Engineer: The target is a helix-turn-helix domain containing protein from an uncultured Caudovirales phage.

Target sequence: MSSEIKAMNLPRQQAKLYAALASGTDVLIDDLFRILMDREPPKTAQQHLGPYIVKLNRRLQTHGMVVSPGALKRTYALKKLQVQK

Starting nanobody, numbered sequentially: QVQLVETGGGLVQPGGSLKLSCAASGSIVSDYWMGWYRQAPGKQRELVATMTPEGLIVSEDSVKGRFTISRDNAKNTVYLQMNSLKPEDTAVYYCNAFDYLNPGGDYWGQGTQVTVSS

In silico complex, binder last:
Amino acid sequence: MSSEIKAMNLPRQQAKLYAALASGTDVLIDDLFRILMDREPPKTAQQHLGPYIVKLNRRLQTHGMVVSPGALKRTYALKKLQVQK
Amino acid sequence: QVQLVETGGGLVQPGGSLKLSCAASGSIVSDYWMGWYRQAPGKQRELVATMTPEGLIVSEDSVKGRFTISRDNAKNTVYLQMNSLKPEDTAVYYCNAFDYLNPGGDYWGQGTQVTVSS
Repeated sequence: MSSEIKAMNLPRQQAKLYAALASGTDVLIDDLFRILMDREPPKTAQQHLGPYIVKLNRRLQTHGMVVSPGALKRTYALKKLQVQK
Repeated sequence: QVQLVETGGGLVQPGGSLKLSCAASGSIVSDYWMGWYRQAPGKQRELVATMTPEGLIVSEDSVKGRFTISRDNAKNTVYLQMNSLKPEDTAVYYCNAFDYLNPGGDYWGQGTQVTVSS
């Protein structure tokens, strides 16, 4: 478990999503659903994940990060918030 | 249904500037993410910059310091000010509006071409 997960004190489900997104590459919504729910994703997987992503983003934003919609269809990606200079 | 229309693209010399606009028609609420992606010939579409509903900004490292995203919620419009343009910025630029909580809330424009060439 990464030191970032411990420093943010993420609940178990948020920690699973963060770890799956930690590389910063686009990750398929269906793959995130499998990781979180441990079952095959339904057609409504995006709808089911939405509240979890919103809750995770509330924590991540205070640490300068956010889960963004990815550039590829039906993906999310972990990104750094822009530091204003 | 929401429609997004990008304007402001064109041909510009290296080192030049352009300002892109994306006007939303229909009901875009202020809690959508709004932003810009681009696709160069032969490449996958990539994030350029997007703004959270709270006004926080995500931008690609390669455009950081050169591109500035802003939005005017009263006009349902998002802008991309592009400075110090380089040939590698040549692409079709797409506007996107996204809502995590609404599966029908993922809208894309048709794109505007930006060409940076001498």

Analyst: All structures and binding effects here are a prediction model's estimates, not measurements.

Engineer: The first step is E54L, I57T and Y100I. Binder Glu54 grazes target Gln61, Ile57 pairs backbones with target Gln82, and Tyr100 meets target Ile53, Pro69 and Tyr76 while hydrogen bonding to the Val67 and Ser68 backbone. Would binding get stronger?

Analyst: No, it is predicted to weaken greatly, with no reliable placement on the target. Losing the well-connected tyrosine is a plausible cause, though the replacements cannot be separated.

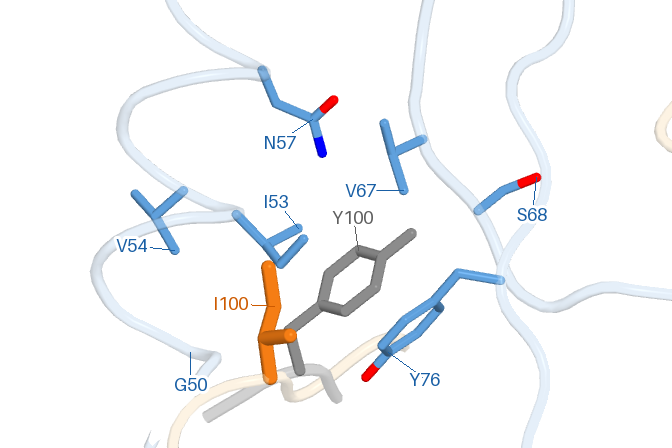
Y100I, with the old side chain gray, the new one orange and target residues blue, including Ile53, Val67 and Tyr76. Throughout, dashed lines are the polar contacts of just the one model drawn; the text follows the consensus of the predictions, so the two can differ.

Engineer: Explain what V58A does. The valine rests against target Lys79.

Analyst: It leaves predicted binding about unchanged, so the start remains the working design. Alanine touches target Leu81 instead, perhaps offsetting contacts lost elsewhere.

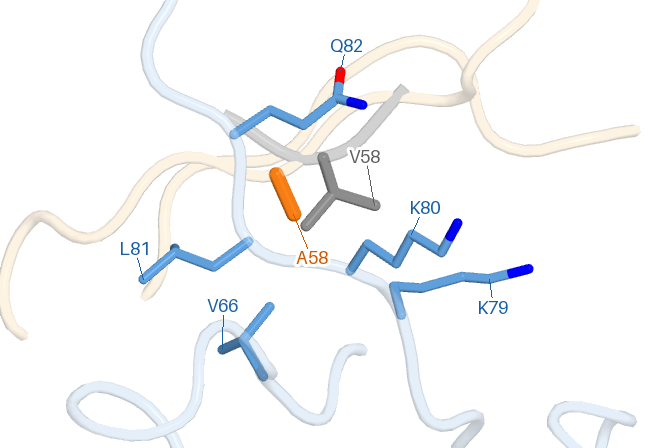
V58A beside target Lys79 and Leu81.

Engineer: Binder Leu56 touches target Gln61 and Leu81, Phe98 meets target Pro69 and Tyr76, and Leu101 covers target Gly50, Pro51 and Val54. Should a variant with L56I, F98G and L101I bind worse?

Analyst: Yes, far worse in the prediction, and no dependable complex emerges. Glycine removes a ring and loosens the loop, which may outweigh either isoleucine.

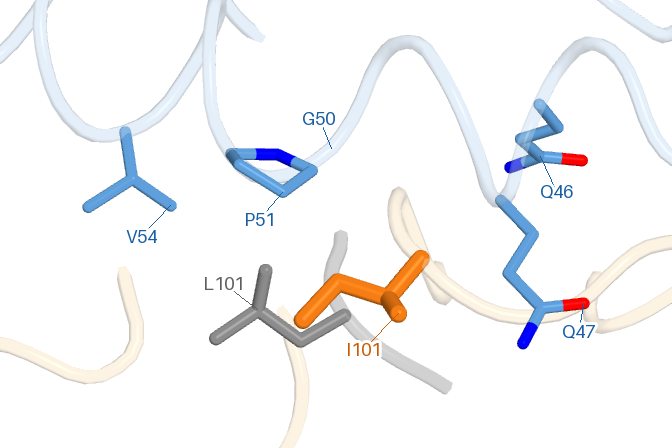
L101I near target Gly50, Pro51 and Val54.

Engineer: Characterise V58L, F98H and Y100F. The valine touches target Lys79, and both old rings touch target Pro69 and Tyr76.

Analyst: Favourable: modelled binding improves, and this becomes the working design. The binder shifts. Its Leu58 reaches target Gln61, Gly64 and Leu81, His98 keeps the ring contacts and hydrogen bonds to target Tyr76, and Phe100 sits against target Ile53, Val54 and Tyr76, without the tyrosine's hydrogen bonds. Binder Glu54 also gains a salt bridge to target Arg58. Better nonpolar fit and new polar pairings may both contribute.

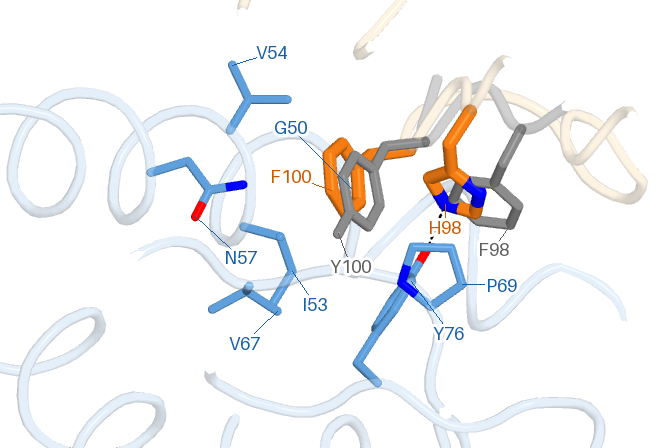
Y100F and F98H among target Ile53, Val54, Pro69 and Tyr76.

Engineer: Binder Ile57 now pairs backbones with target Gln84, and Phe100 occupies that nonpolar patch. Does a variant with I57N and F100I lose affinity?

Analyst: Yes, predicted affinity falls sharply, with no convincing bound arrangement. A branched isoleucine may fit poorly where the flat ring lies, and asparagine is less suited to strand pairing.

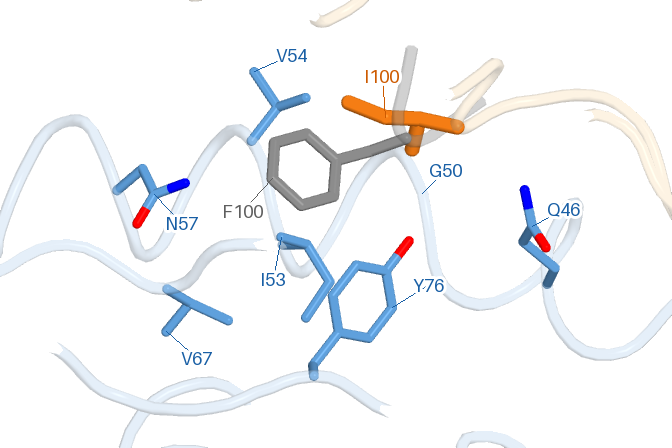
F100I beside target Ile53, Val54 and Tyr76.

Engineer: Where does E54A with L58R land relative to the working design? The glutamate pairs with target Arg58, and the leucine contacts target Gln61, Gly64 and Leu81.

Analyst: Far below it, as computed, and the binder's position becomes uncertain. Removing a salt bridge and putting a charge in the leucine's place could each hurt.

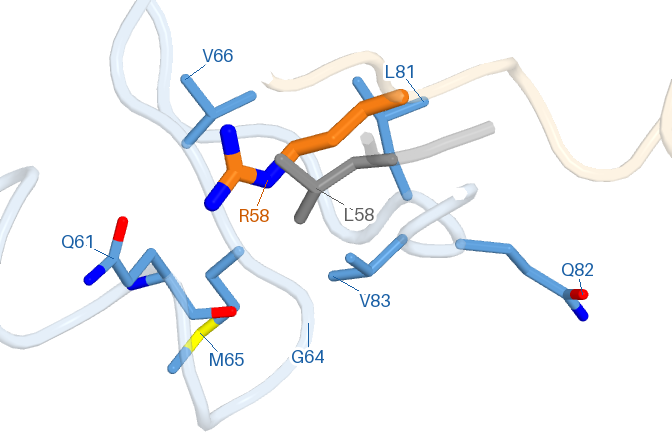
L58R near target Gln61, Gly64 and Leu81.

Engineer: Binder Thr52 touches target Gln61, and Asn102 grazes target Gln46. With T52V and N102A, would binding get stronger?

Analyst: Yes, it is predicted to, and both replacements carry forward. The contacts stay the same, so they do not explain the gain.

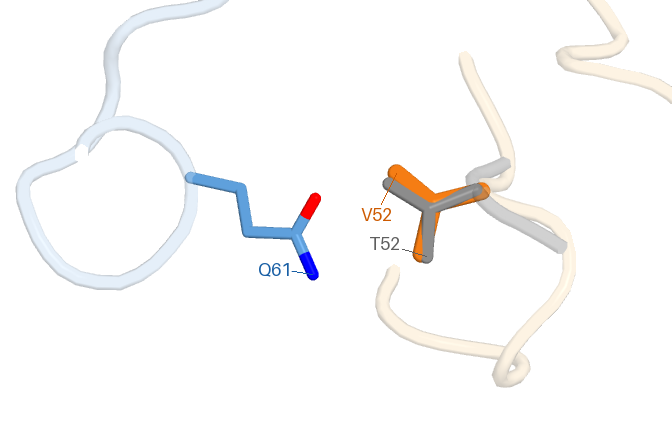
T52V beside target Gln61.

Engineer: Explain what L58E and F100L do. The leucine lies against target Gln61, Gly64, Leu81 and Val83, the phenylalanine against target Gly50, Ile53, Val54 and Tyr76.

Analyst: They severely impair modelled binding, leaving no trustworthy placement. A charge beside nonpolar side chains is probably costly, as may be losing the ring.

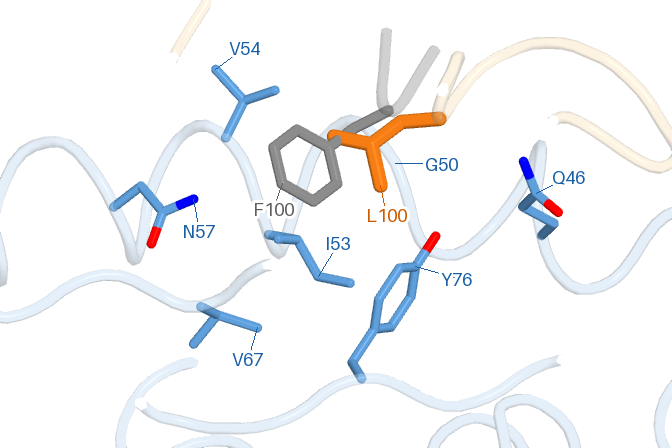
F100L near target Ile53, Val54 and Tyr76.

Engineer: Binder His98 hydrogen bonds to target Tyr76, and Leu101 covers the target helix around Pro51. Should H98R with L101I bind worse?

Analyst: Yes, it is expected to be much worse. The isoleucine keeps the leucine's contacts, while the arginine retains target Pro69 but loses Tyr76, making it the likelier culprit.

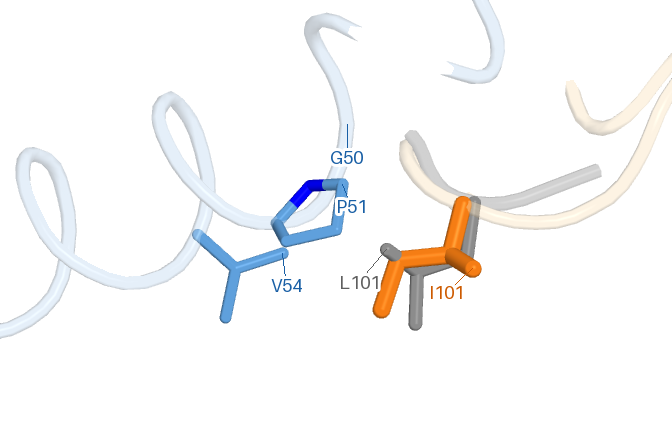
L101I against target Gly50, Pro51 and Val54.

Engineer: Characterise G104D. The glycine only brushes target Gln46.

Analyst: Favourable: computed binding improves, and the replacement joins the working design. The aspartate itself still hardly reaches the target, but binder Asp99 gains a backbone hydrogen bond with target Gln46, and binder Tyr37 regains one to the backbone of target Pro69. The benefit may be indirect, through the shape of the CDR3 loop.

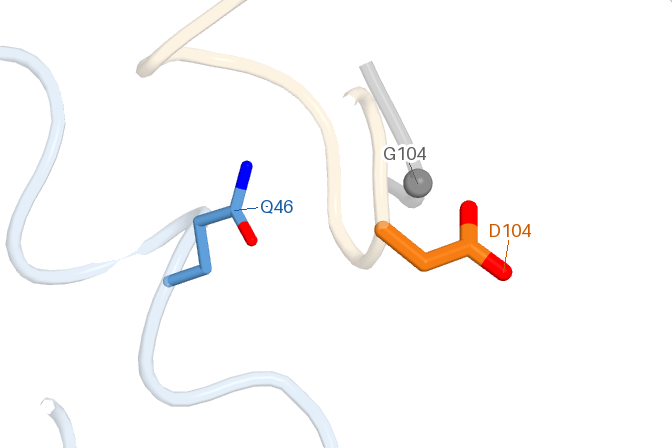
G104D near target Gln46.

Engineer: Where does a variant with T50I, D99H and G105R land? The threonine skims target Val66 and Leu81, the aspartate makes that bond with target Gln46, and the glycine grazes the same residue.

Analyst: Far below the working design in predicted binding. The isoleucine settles against target Val66, but the histidine loses the hydrogen bond and the arginine finds no steady partner. A disturbed loop is one possible explanation.

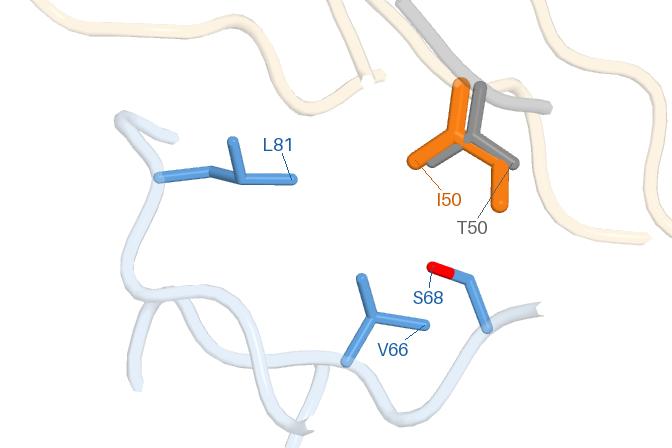
T50I beside target Val66, Ser68 and Leu81.

Engineer: Binder Val52 touches target Gln61, and Leu101 meets target Gly50, Pro51 and Val54. Would V52T with L101F strengthen binding?

Analyst: No, predicted binding stays about the same, and neither is kept. The threonine loosens its contact, while the phenylalanine covers the same helix surface, which seems to accept a larger nonpolar group.

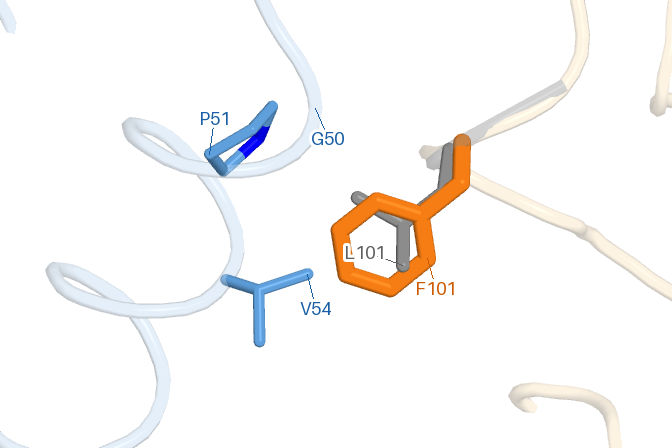
L101F against target Gly50, Pro51 and Val54.

Engineer: Explain what T50L and F100M do. The threonine skims target Val66 and Leu81, and the ring contacts target Ile53, Val54 and Tyr76.

Analyst: They greatly impair computed binding. Methionine reaches the ring's partners and leucine meets target Val66, but contacts with target Ala71 and Lys79 disappear. Extra bulk at binder position 50 may disturb the fit, or a flexible chain may substitute poorly for a ring.

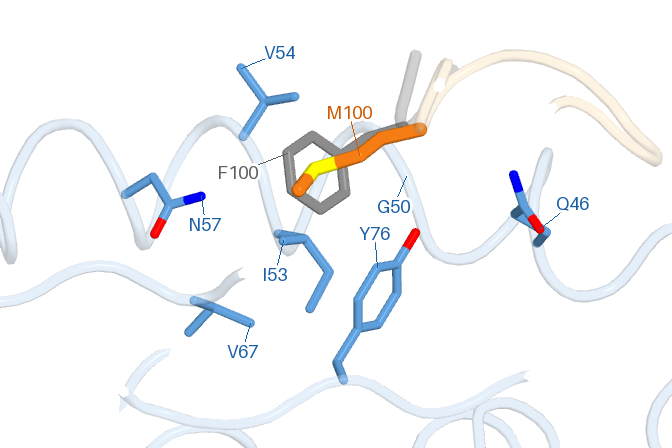
F100M among target Ile53, Val54 and Tyr76.

Engineer: Binder Trp33 leans on target Val54, and His98 on target Pro69 and Tyr76. Should W33M with H98F bind worse?

Analyst: Yes, far worse, as modelled. The methionine meets target Ser68 instead, and the phenylalanine keeps the ring contacts but cannot hydrogen bond to target Tyr76. Binder framework contacts also go, and either replacement could be responsible.

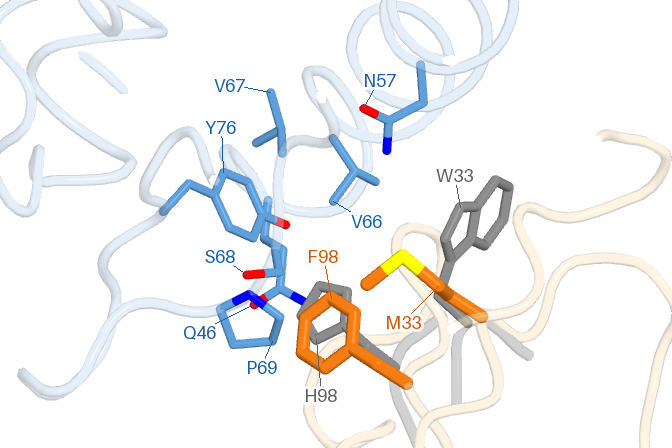
H98F and W33M near target Ser68, Pro69 and Tyr76.

Engineer: Characterise S59D with F100I. The serine pairs backbones with target Gln82 and hydrogen bonds to Gln84, while the ring sits on target Ile53, Val54 and Tyr76.

Analyst: Unfavourable: predicted binding suffers heavily. The binder shifts, its aspartate has no lasting contact, and its isoleucine trades target Val54 for Gly50. Disturbing both areas together probably accounts for the drop.

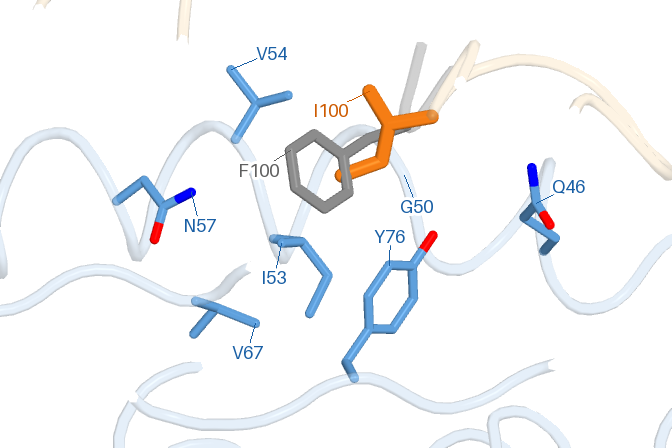
F100I beside target Gly50, Ile53, Val54 and Tyr76.

Engineer: Does S59F alone lose affinity, given that serine's bonds to target Gln82 and Gln84?

Analyst: No, predicted affinity is preserved, and the working design stays. Phenylalanine keeps the backbone pairing and touches target Gln84 without the hydrogen bond, suggesting that the serine hydroxyl is replaceable.

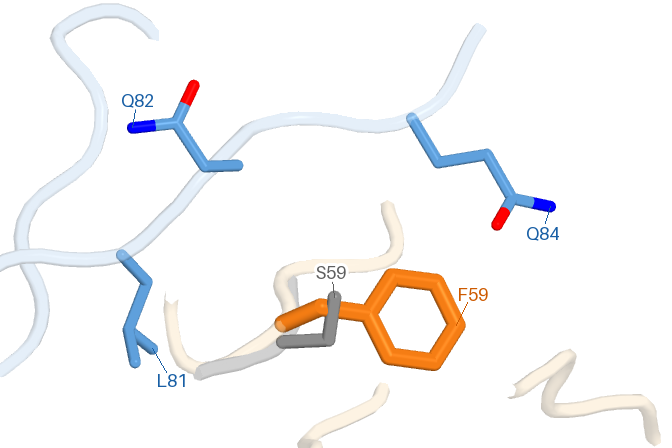
S59F near target Leu81, Gln82 and Gln84.

Engineer: Where does D106N land? The aspartate just brushes target Pro69.

Analyst: On par in the prediction, so it is not kept. Asparagine makes fuller contact with that proline, apparently to little benefit.

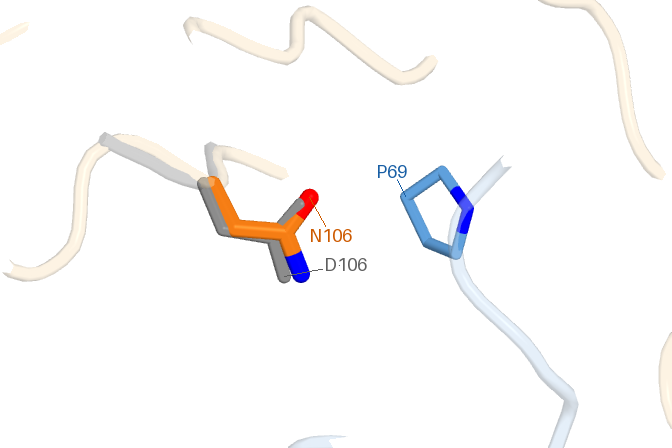
D106N beside target Pro69.

Engineer: Which design is best overall?

Analyst: The one carrying T52V, V58L, F98H, Y100F, N102A and G104D. It is predicted to bind far better than the start, with a confidently modelled interface.

Final sequence: QVQLVETGGGLVQPGGSLKLSCAASGSIVSDYWMGWYRQAPGKQRELVATMVPEGLILSEDSVKGRFTISRDNAKNTVYLQMNSLKPEDTAVYYCNAHDFLAPDGDYWGQGTQVTVSS

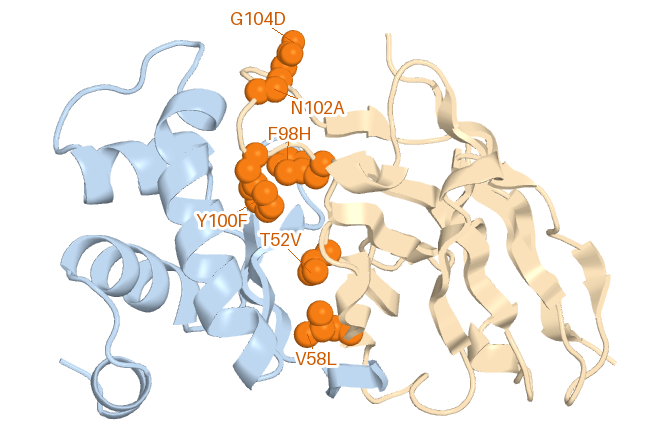
The final complex, with the target pale blue, the binder pale orange and side chains that differ from the start as orange spheres.

Engineer: What does this target want from a binder?

Analyst: In the binder's CDR3, the predictions favour Phe100 against target Ile53, Val54 and Tyr76, a hydrogen-bonding ring such as His98 beside target Pro69 and Tyr76, and leucine or phenylalanine at 101 over the target helix. Binder Asp104 helps, apparently indirectly.

In CDR2, they favour nonpolar Leu58 near target Leu81 and Val83, flanked by binder positions 57 and 59 pairing backbones with target Gln84 and Gln82.

They disfavour nonaromatic residues at binder position 100, charges at 58, more bulk at 50, and replacing His98 or Glu54. Each of those warnings comes from combined replacements, so the blame on any single position remains an inference.